Antibody side chains against the lipoprotein YsaB

The target is the uncharacterized lipoprotein YsaB of Escherichia coli O157:H7: CSTPSPVQKAQRVKVDPLRSLNMEALCKDQAAKRYNTGEQKIDVTAFEQFQGSYEMRGYTFRKEQFVCSFDADGHFLHLSMR

The starting antibody Fv, numbered sequentially along each chain, is: VH: QVQLQESGPGLVKPSETLSLTCTVSGFSSSSPNLHWVRQAPGKGLEWLGVINRSGTEVYNTPFTSRLTISVDTSKNQFSLKLSSVTAADTAVYYCARGRNLALQHWGQGTLVTVSS VL: EIVLTQSPDFQSVTPKEKVTITCRASQSWNSDNHWYQQKPDQSPKLLIKHVSITQSGIPSRFSGSGSGTDFTLTINSLEAEDAATYYCQQYNSNEITFGQGTKLEIK

Predicted complex (target, then binder):
């Protein structure tokens, strides 16, 4: 069974459902590595599309905030700690 | 190393629901999305859909009315249900995983025959 | 909808010859393309991802190239073990699509 989050989840952009799923996986992987934790303990709460880029925002189970940045093609650029 | 194993009944009657399970082992903290792909006898590969660990799915358009993909994270199991099957749904069904929408790891596949 | 057309559908080839398989997309989506090998009664195996990146354990005789709508898989010196069906794969925002396949036989 699925485990829906009680917190607000990132909304997928309708025009890019596969790309947003892929970007979420990349972001969770990077955050899990950066914060030395499991991907299941990472939650992505926001997704924004800009001209030429994407950003995903989330937090760890310890409430550590981060932002993942992607280029226009959905390739991971970097993770910023907040 | 990730290992994928499909399981389920090999024979399904027309109009019934085909139900399969993919069990994932060798799991790390990083978990690429899980895809289902099928291949009719003598035919090419057909992508059915994808699901992430949070249960968010994307289905291939022709299947949106009949296909349900789900996940049980406590068992590392992913499920596929395809309703109202016909002979056209006879195929080998694969689960597969990978990053960047490239399918690096594939299960061995399981043949499902739809026959009266 | 992505339509991927591979050429040829079938080819019988002498060992050590060069083989070129093409994949043509109906539209230019994201210029990304992957190649898979499938031997009889086996699961597909990822050979090349992102147009030209050969996967670990894949012999160097396999290479990929292309851009836009046209992509190519090249086998520079075919070996008997390369008898298989080859698929290209692309995606857009909504779907993943495979080409119809190219079957190679070795004489």

All structures and binding effects described here are predicted by computation rather than measured.

What comes of changing heavy serine 30 to alanine, heavy arginine 99 to lysine, light serine 93 to glycine and light asparagine 94 to serine? The design ranks about level with the start, which remains the parent. Heavy Lys99 keeps the salt bridge to target Asp29, and light Gly93 keeps a backbone hydrogen bond to target Leu18, which needs no side chain.

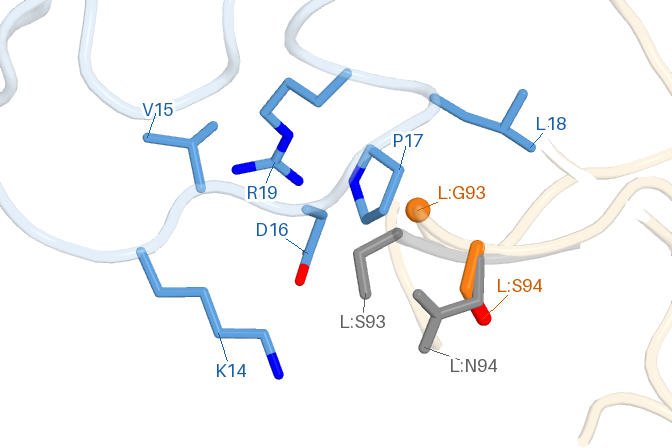
Light serine 93 to glycine and asparagine 94 to serine, old side chains gray and new orange, with target Asp16, Pro17 and Leu18 in blue. Only one of the repeated predictions is pictured each time, with dashes for its possible hydrogen bonds; a bond that most other predictions lack is treated as absent in the text.

How about light asparagine 30 to threonine with light aspartate 32 to tryptophan? The pair outperforms in silico and becomes the parent. Light Asp32 had no stable contact, whereas tryptophan lies against target Asn22, Asp73, Gly74 and His75, hydrogen bonding to His75 and the Asp73 backbone. Light Thr30 only grazes the target, so the broad ring is the likelier cause.

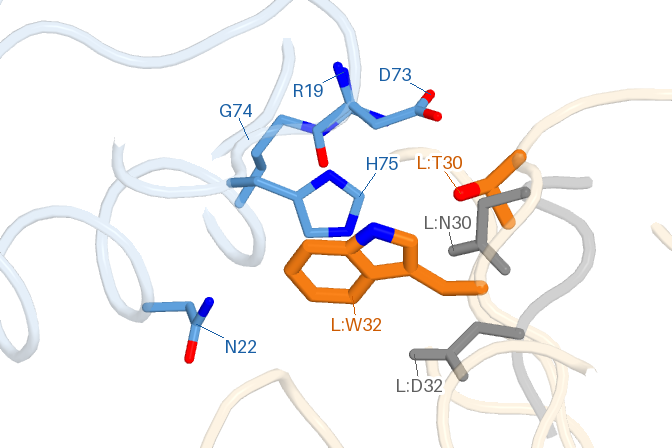
Light aspartate 32 to tryptophan and asparagine 30 to threonine, with target Asn22, Asp73, Gly74 and His75.

What follows from heavy serine 31 to threonine, heavy asparagine 33 to leucine, heavy threonine 56 to isoleucine and light asparagine 94 to serine? The rank hardly moves, and the parent stays. Heavy Thr31 hydrogen bonds to target Glu39 and heavy Leu33 reaches target Ala25, but lost packing, including light 94 against target Pro17, may offset this.

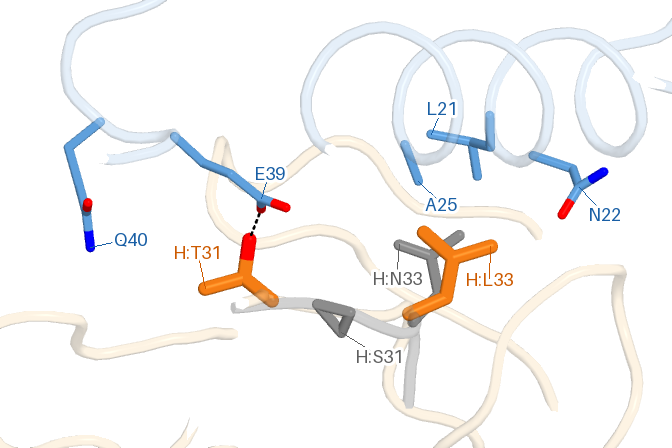
Heavy asparagine 33 to leucine and serine 31 to threonine, with target Leu21, Ala25 and Glu39.

How does a trial of heavy serine 31 to threonine, heavy arginine 99 to lysine, heavy leucine 103 to phenylalanine and light serine 31 to aspartate fare? It ranks higher, and all four swaps carry forward. Heavy Thr31 turns a glancing contact with target Glu39 into hydrogen bonds, and light 31 switches its hydrogen bond from target Asp73 to His75. Heavy Lys99 still pairs with target Asp29, while heavy Phe103 makes no lasting contact. No single swap can be credited.

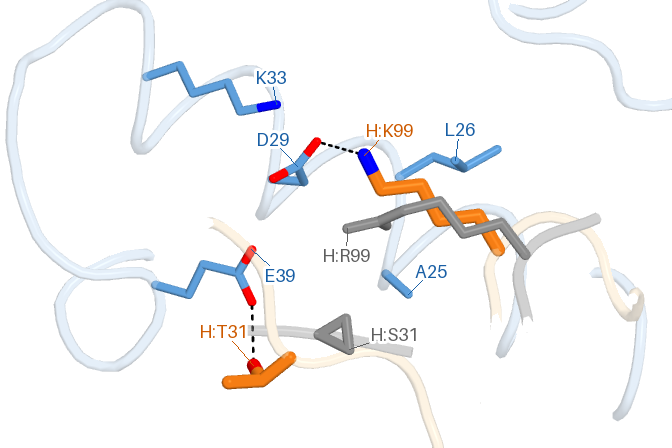
Heavy arginine 99 to lysine and serine 31 to threonine, with target Asp29, Lys33 and Glu39.

What do light asparagine 92 to glycine and light asparagine 94 to serine do? The calculation has no clear preference, so neither is kept. Light 94 trades packing against target Asp16 and Pro17 for hydrogen bonds to Asp16, apparently an even exchange.

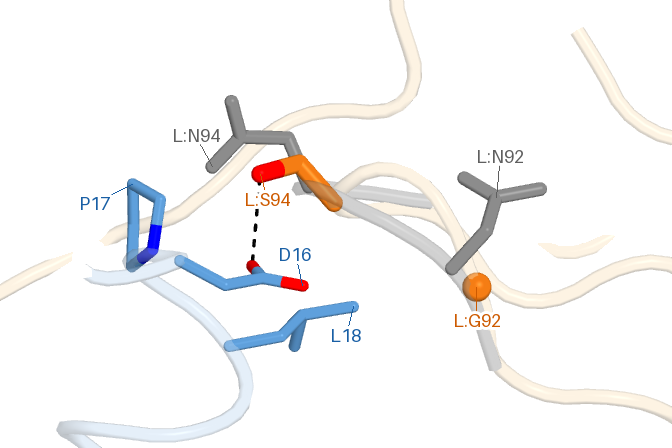
Light asparagine 94 to serine and asparagine 92 to glycine, with target Asp16, Pro17 and Leu18.

What if heavy proline 32 to arginine and heavy serine 54 to lysine join those same two light swaps? The result roughly ties with the parent, which stays. Heavy Arg32 gains salt bridges to target Asp29 and Glu39, and heavy Lys54 gains one to target Glu24. However, that lysine sits near target Lys28, and heavy Thr31 and Asn52 lose hydrogen bonds to Glu39 and Glu24, so the new charges may merely replace existing partners.

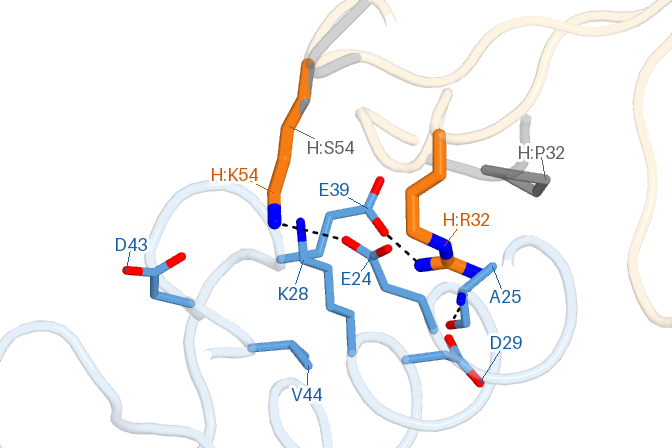
Heavy proline 32 to arginine and serine 54 to lysine near target Glu24, Asp29 and Glu39, with the old binder overlaid on the new pose.

Where do heavy serine 28 to isoleucine, heavy leucine 34 to tyrosine, heavy serine 54 to lysine and light asparagine 33 to leucine lead? They give a poorer predicted binder and are dropped. Heavy Lys54 again pairs with target Glu24, and the other three make no stable target contact. The contacts do not readily explain the decline.

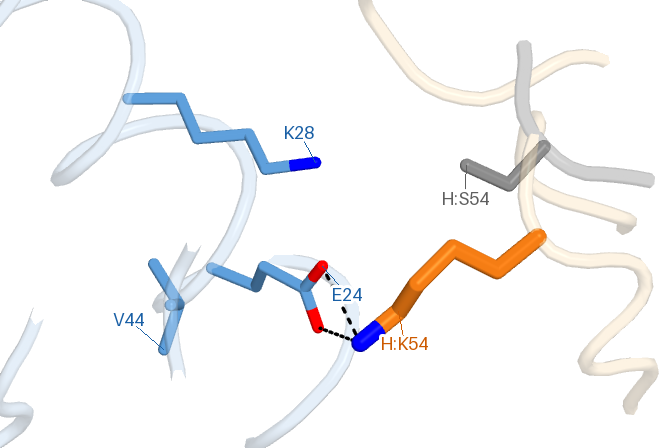
Heavy serine 54 to lysine, with target Glu24, Lys28 and Val44.

What about heavy serine 29 to glutamine, heavy serine 30 to tyrosine, light serine 93 to tyrosine and light asparagine 94 to valine? This set is disfavored by the calculation and discarded. The tyrosines add packing against target Ala25, Asp29 and Arg19, but light 94 lets go of target Asp16 and Pro17, and heavy Thr31 and Asn52 lose hydrogen bonds. Added bulk may disturb the surrounding fit.

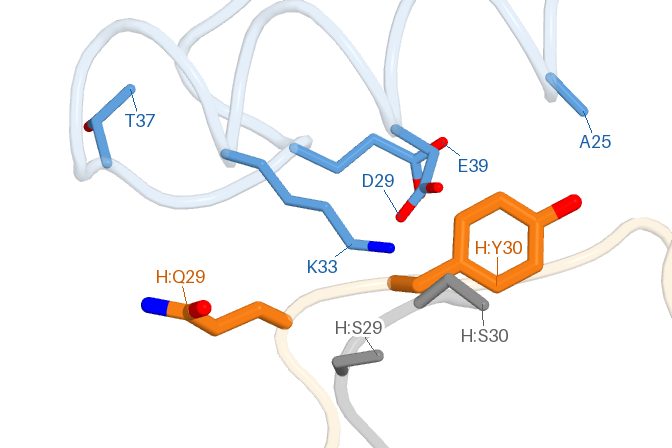
Heavy serine 30 to tyrosine and serine 29 to glutamine, with target Ala25, Asp29 and Glu39.

How do heavy threonine 31 to histidine and light isoleucine 96 to valine compare with the parent? They rank about the same and are not adopted. Heavy 31 exchanges hydrogen bonds to target Glu39 for contact with Ala25, and the shorter light Val96 only brushes target Leu18. New contacts with target His75 and Arg19 may compensate.

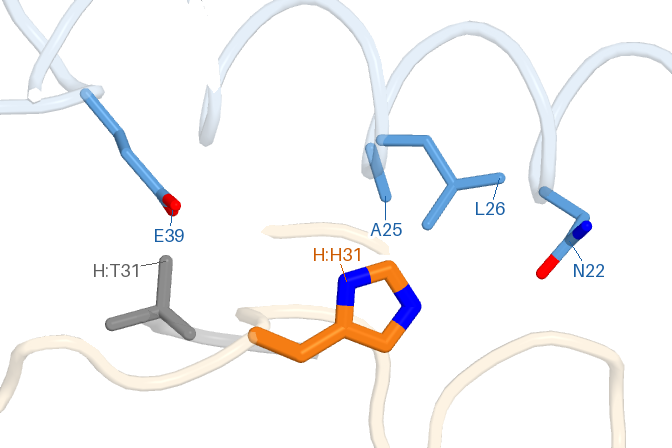
Heavy threonine 31 to histidine, with target Ala25 and Glu39.

What results from heavy asparagine 33 to leucine, light tyrosine 91 to serine, light asparagine 92 to glycine and light asparagine 94 to serine? The design is a better predicted binder and becomes the parent. Heavy Leu33 replaces a hydrogen bond to the target Leu21 backbone with nonpolar packing against Leu21 and Ala25. Light 91 gives up its ring's contacts with target Asp16, Leu18 and Arg19, while light Gly92 gains a backbone hydrogen bond to Arg19. Only the light 91 swap is new, but the others may act differently in combination.

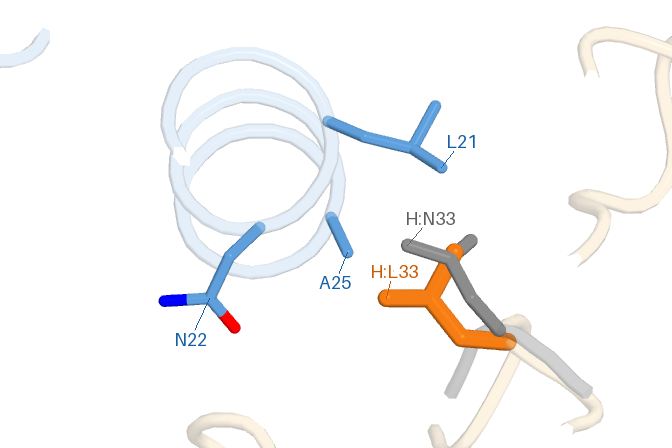
Heavy asparagine 33 to leucine, with target Leu21, Asn22 and Ala25.

What is the effect of heavy serine 30 to alanine with light serine 93 to glycine? Predicted binding is essentially unchanged, and the parent stays. Both positions only skim the target before and after, suggesting that their hydroxyls contribute little.

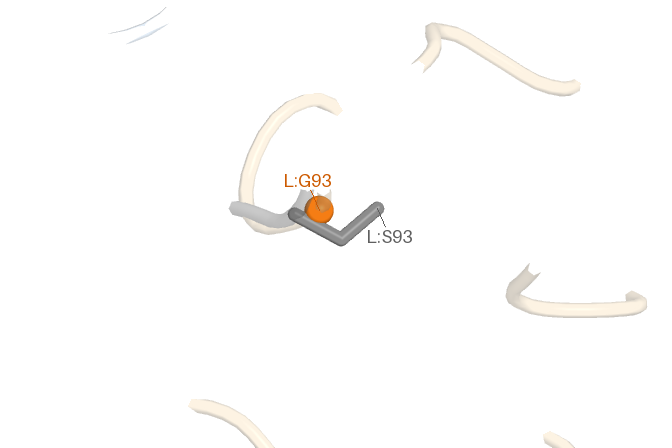
Light serine 93 to glycine, with no target residue near enough to draw.

How do heavy leucine 33 to serine and light threonine 30 to arginine perform? They underperform in silico and are dropped. Light Arg30 adds a salt bridge to target Asp73, but the small, polar heavy Ser33 loses target Ala25 and scarcely reaches Leu21. Lost nonpolar packing plausibly outweighs the new charge pair, though neither swap is tested alone.

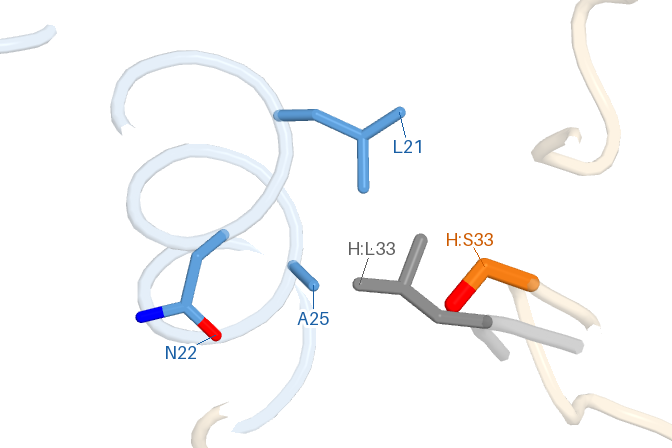
Heavy leucine 33 to serine, with target Leu21, Asn22 and Ala25.

What happens with heavy serine 30 to alanine, light threonine 30 to isoleucine, light tryptophan 32 to tyrosine and light threonine 54 to leucine? The ranking holds about steady, leaving the parent in place. Light Ile30 loses target Asp73, but light Tyr32 keeps the hydrogen bond to its backbone and the packing against target His75. Another aromatic hydrogen bond donor seems able to serve here.

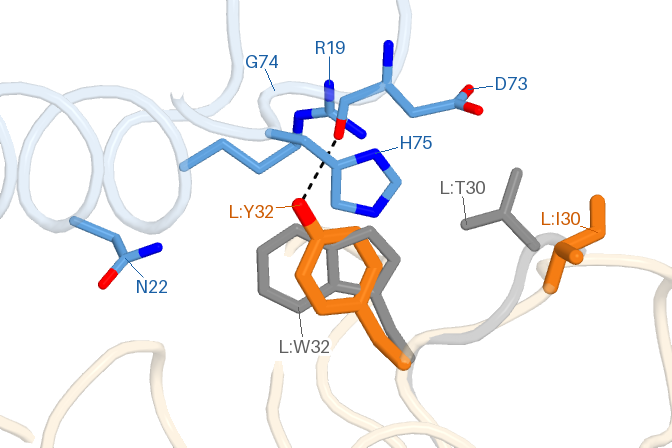
Light tryptophan 32 to tyrosine and threonine 30 to isoleucine, with target Asp73, Gly74 and His75.

Where does a trial of heavy leucine 33 to valine, heavy valine 58 to isoleucine, light tryptophan 32 to aspartate and light serine 94 to histidine land? It ranks lower and is set aside. Heavy Val33 no longer reaches target Ala25, and light Asp32 loses target Gly74 and the Asp73 backbone bond, though it bonds to His75. The pose also shifts and heavy Lys99 loses its salt bridge, so the cause may be shared.

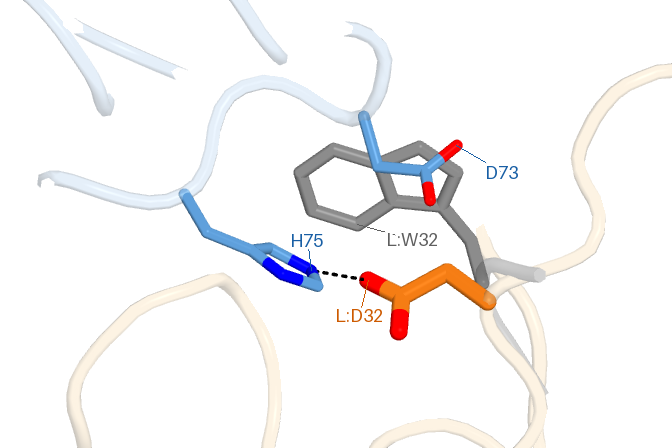
Light tryptophan 32 to aspartate near target Asp73 and His75, with the old binder overlaid on the new pose.

What comes of heavy threonine 56 to isoleucine with light serine 93 to glycine? The outcome is a near tie, and the parent stays. Heavy 56 rests against target Leu21 either way, so extra hydrophobicity there appears to add little.

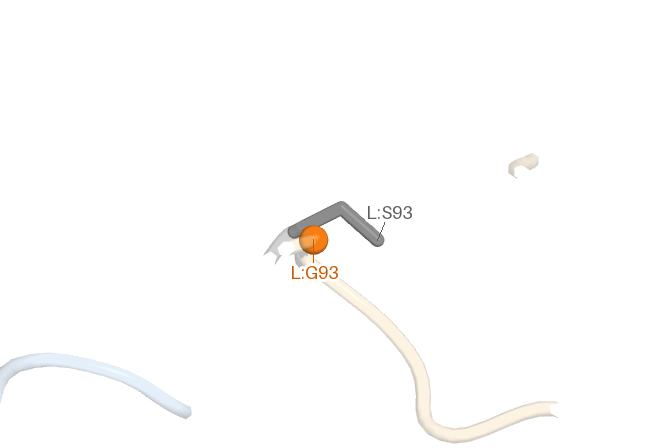
Light serine 93 to glycine, with no target residue within drawing range.

How about heavy proline 32 to arginine, light tryptophan 32 to tyrosine, light serine 93 to glycine and light glutamate 95 to serine? The calculation rates this much like the parent, which is retained. Heavy Arg32 bridges to target Asp29 and Glu39, but heavy Leu33 and Val50 lose packing against target Ala25 and Leu21, perhaps cancelling the gain. Light Tyr32 again preserves most of the tryptophan's contacts.

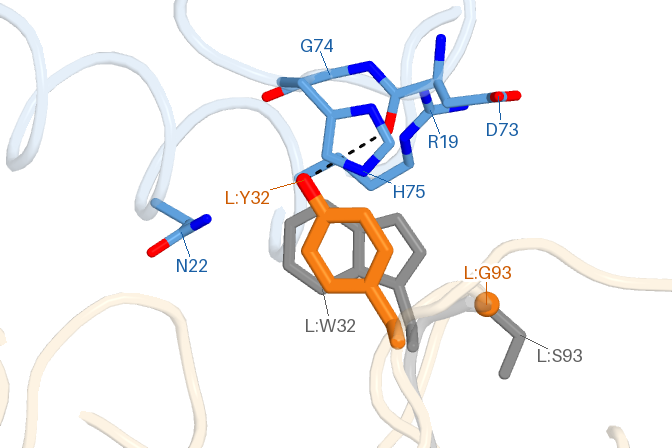
Light tryptophan 32 to tyrosine and serine 93 to glycine, with target Asp73, Gly74 and His75.

What do heavy proline 32 to arginine and heavy arginine 53 to tyrosine bring? The rank is about the same, and neither is kept. Heavy 32 leaves target Ala25 for a salt bridge with Glu39, seemingly another even trade, while heavy Tyr53 just grazes target Gln40.

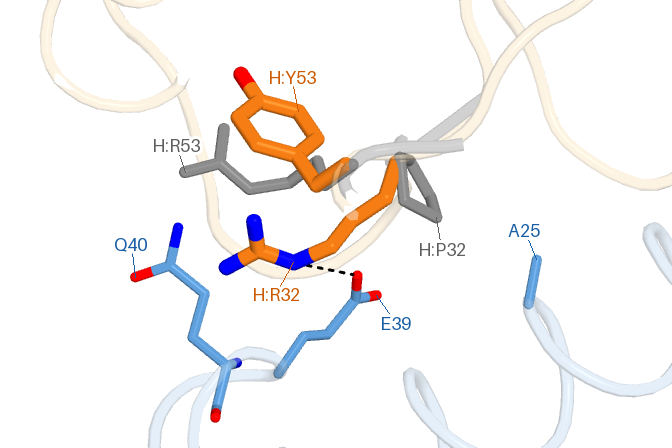
Heavy proline 32 to arginine and arginine 53 to tyrosine, with target Ala25, Glu39 and Gln40.

The best design combines the swaps of the second, fourth and tenth trials and ranks far higher than the start, with moderate confidence in its predicted interface: VH: QVQLQESGPGLVKPSETLSLTCTVSGFSSSTPLLHWVRQAPGKGLEWLGVINRSGTEVYNTPFTSRLTISVDTSKNQFSLKLSSVTAADTAVYYCARGKNLAFQHWGQGTLVTVSS VL: EIVLTQSPDFQSVTPKEKVTITCRASQSWTDWNHWYQQKPDQSPKLLIKHVSITQSGIPSRFSGSGSGTDFTLTINSLEAEDAATYYCQQSGSSEITFGQGTKLEIK

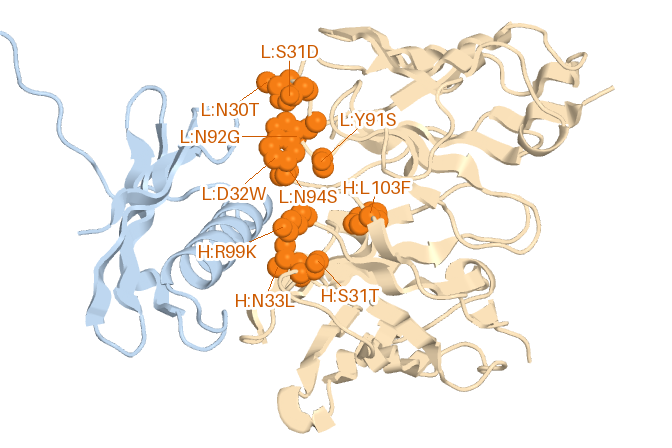
The final complex, with the target pale blue, the binder pale orange and side chains that differ from the start as orange spheres.

The predictions favor nonpolar cover for target Leu18, Leu21 and Ala25. Leucine at heavy 33 spans the latter two, while heavy Trp47, Val50, Val58 and Leu101 and light Ile96 cover the two target leucines. They also favor tryptophan or tyrosine at light 32, against the target loop from Asp73 to His75, and lysine or arginine at heavy 99, facing target Asp29. Small residues at light 91, 92 and 94 suit the region around target Asp16 and Arg19, though their gain appears only as a group with heavy Leu33.

The swaps to avoid, all judged in combinations, are smaller side chains at heavy 33, aspartate at light 32, and tyrosines at heavy 30 and light 93. Extra salt bridges from heavy 32, heavy 54 or light 30 bring no predicted gain in the designs that carry them.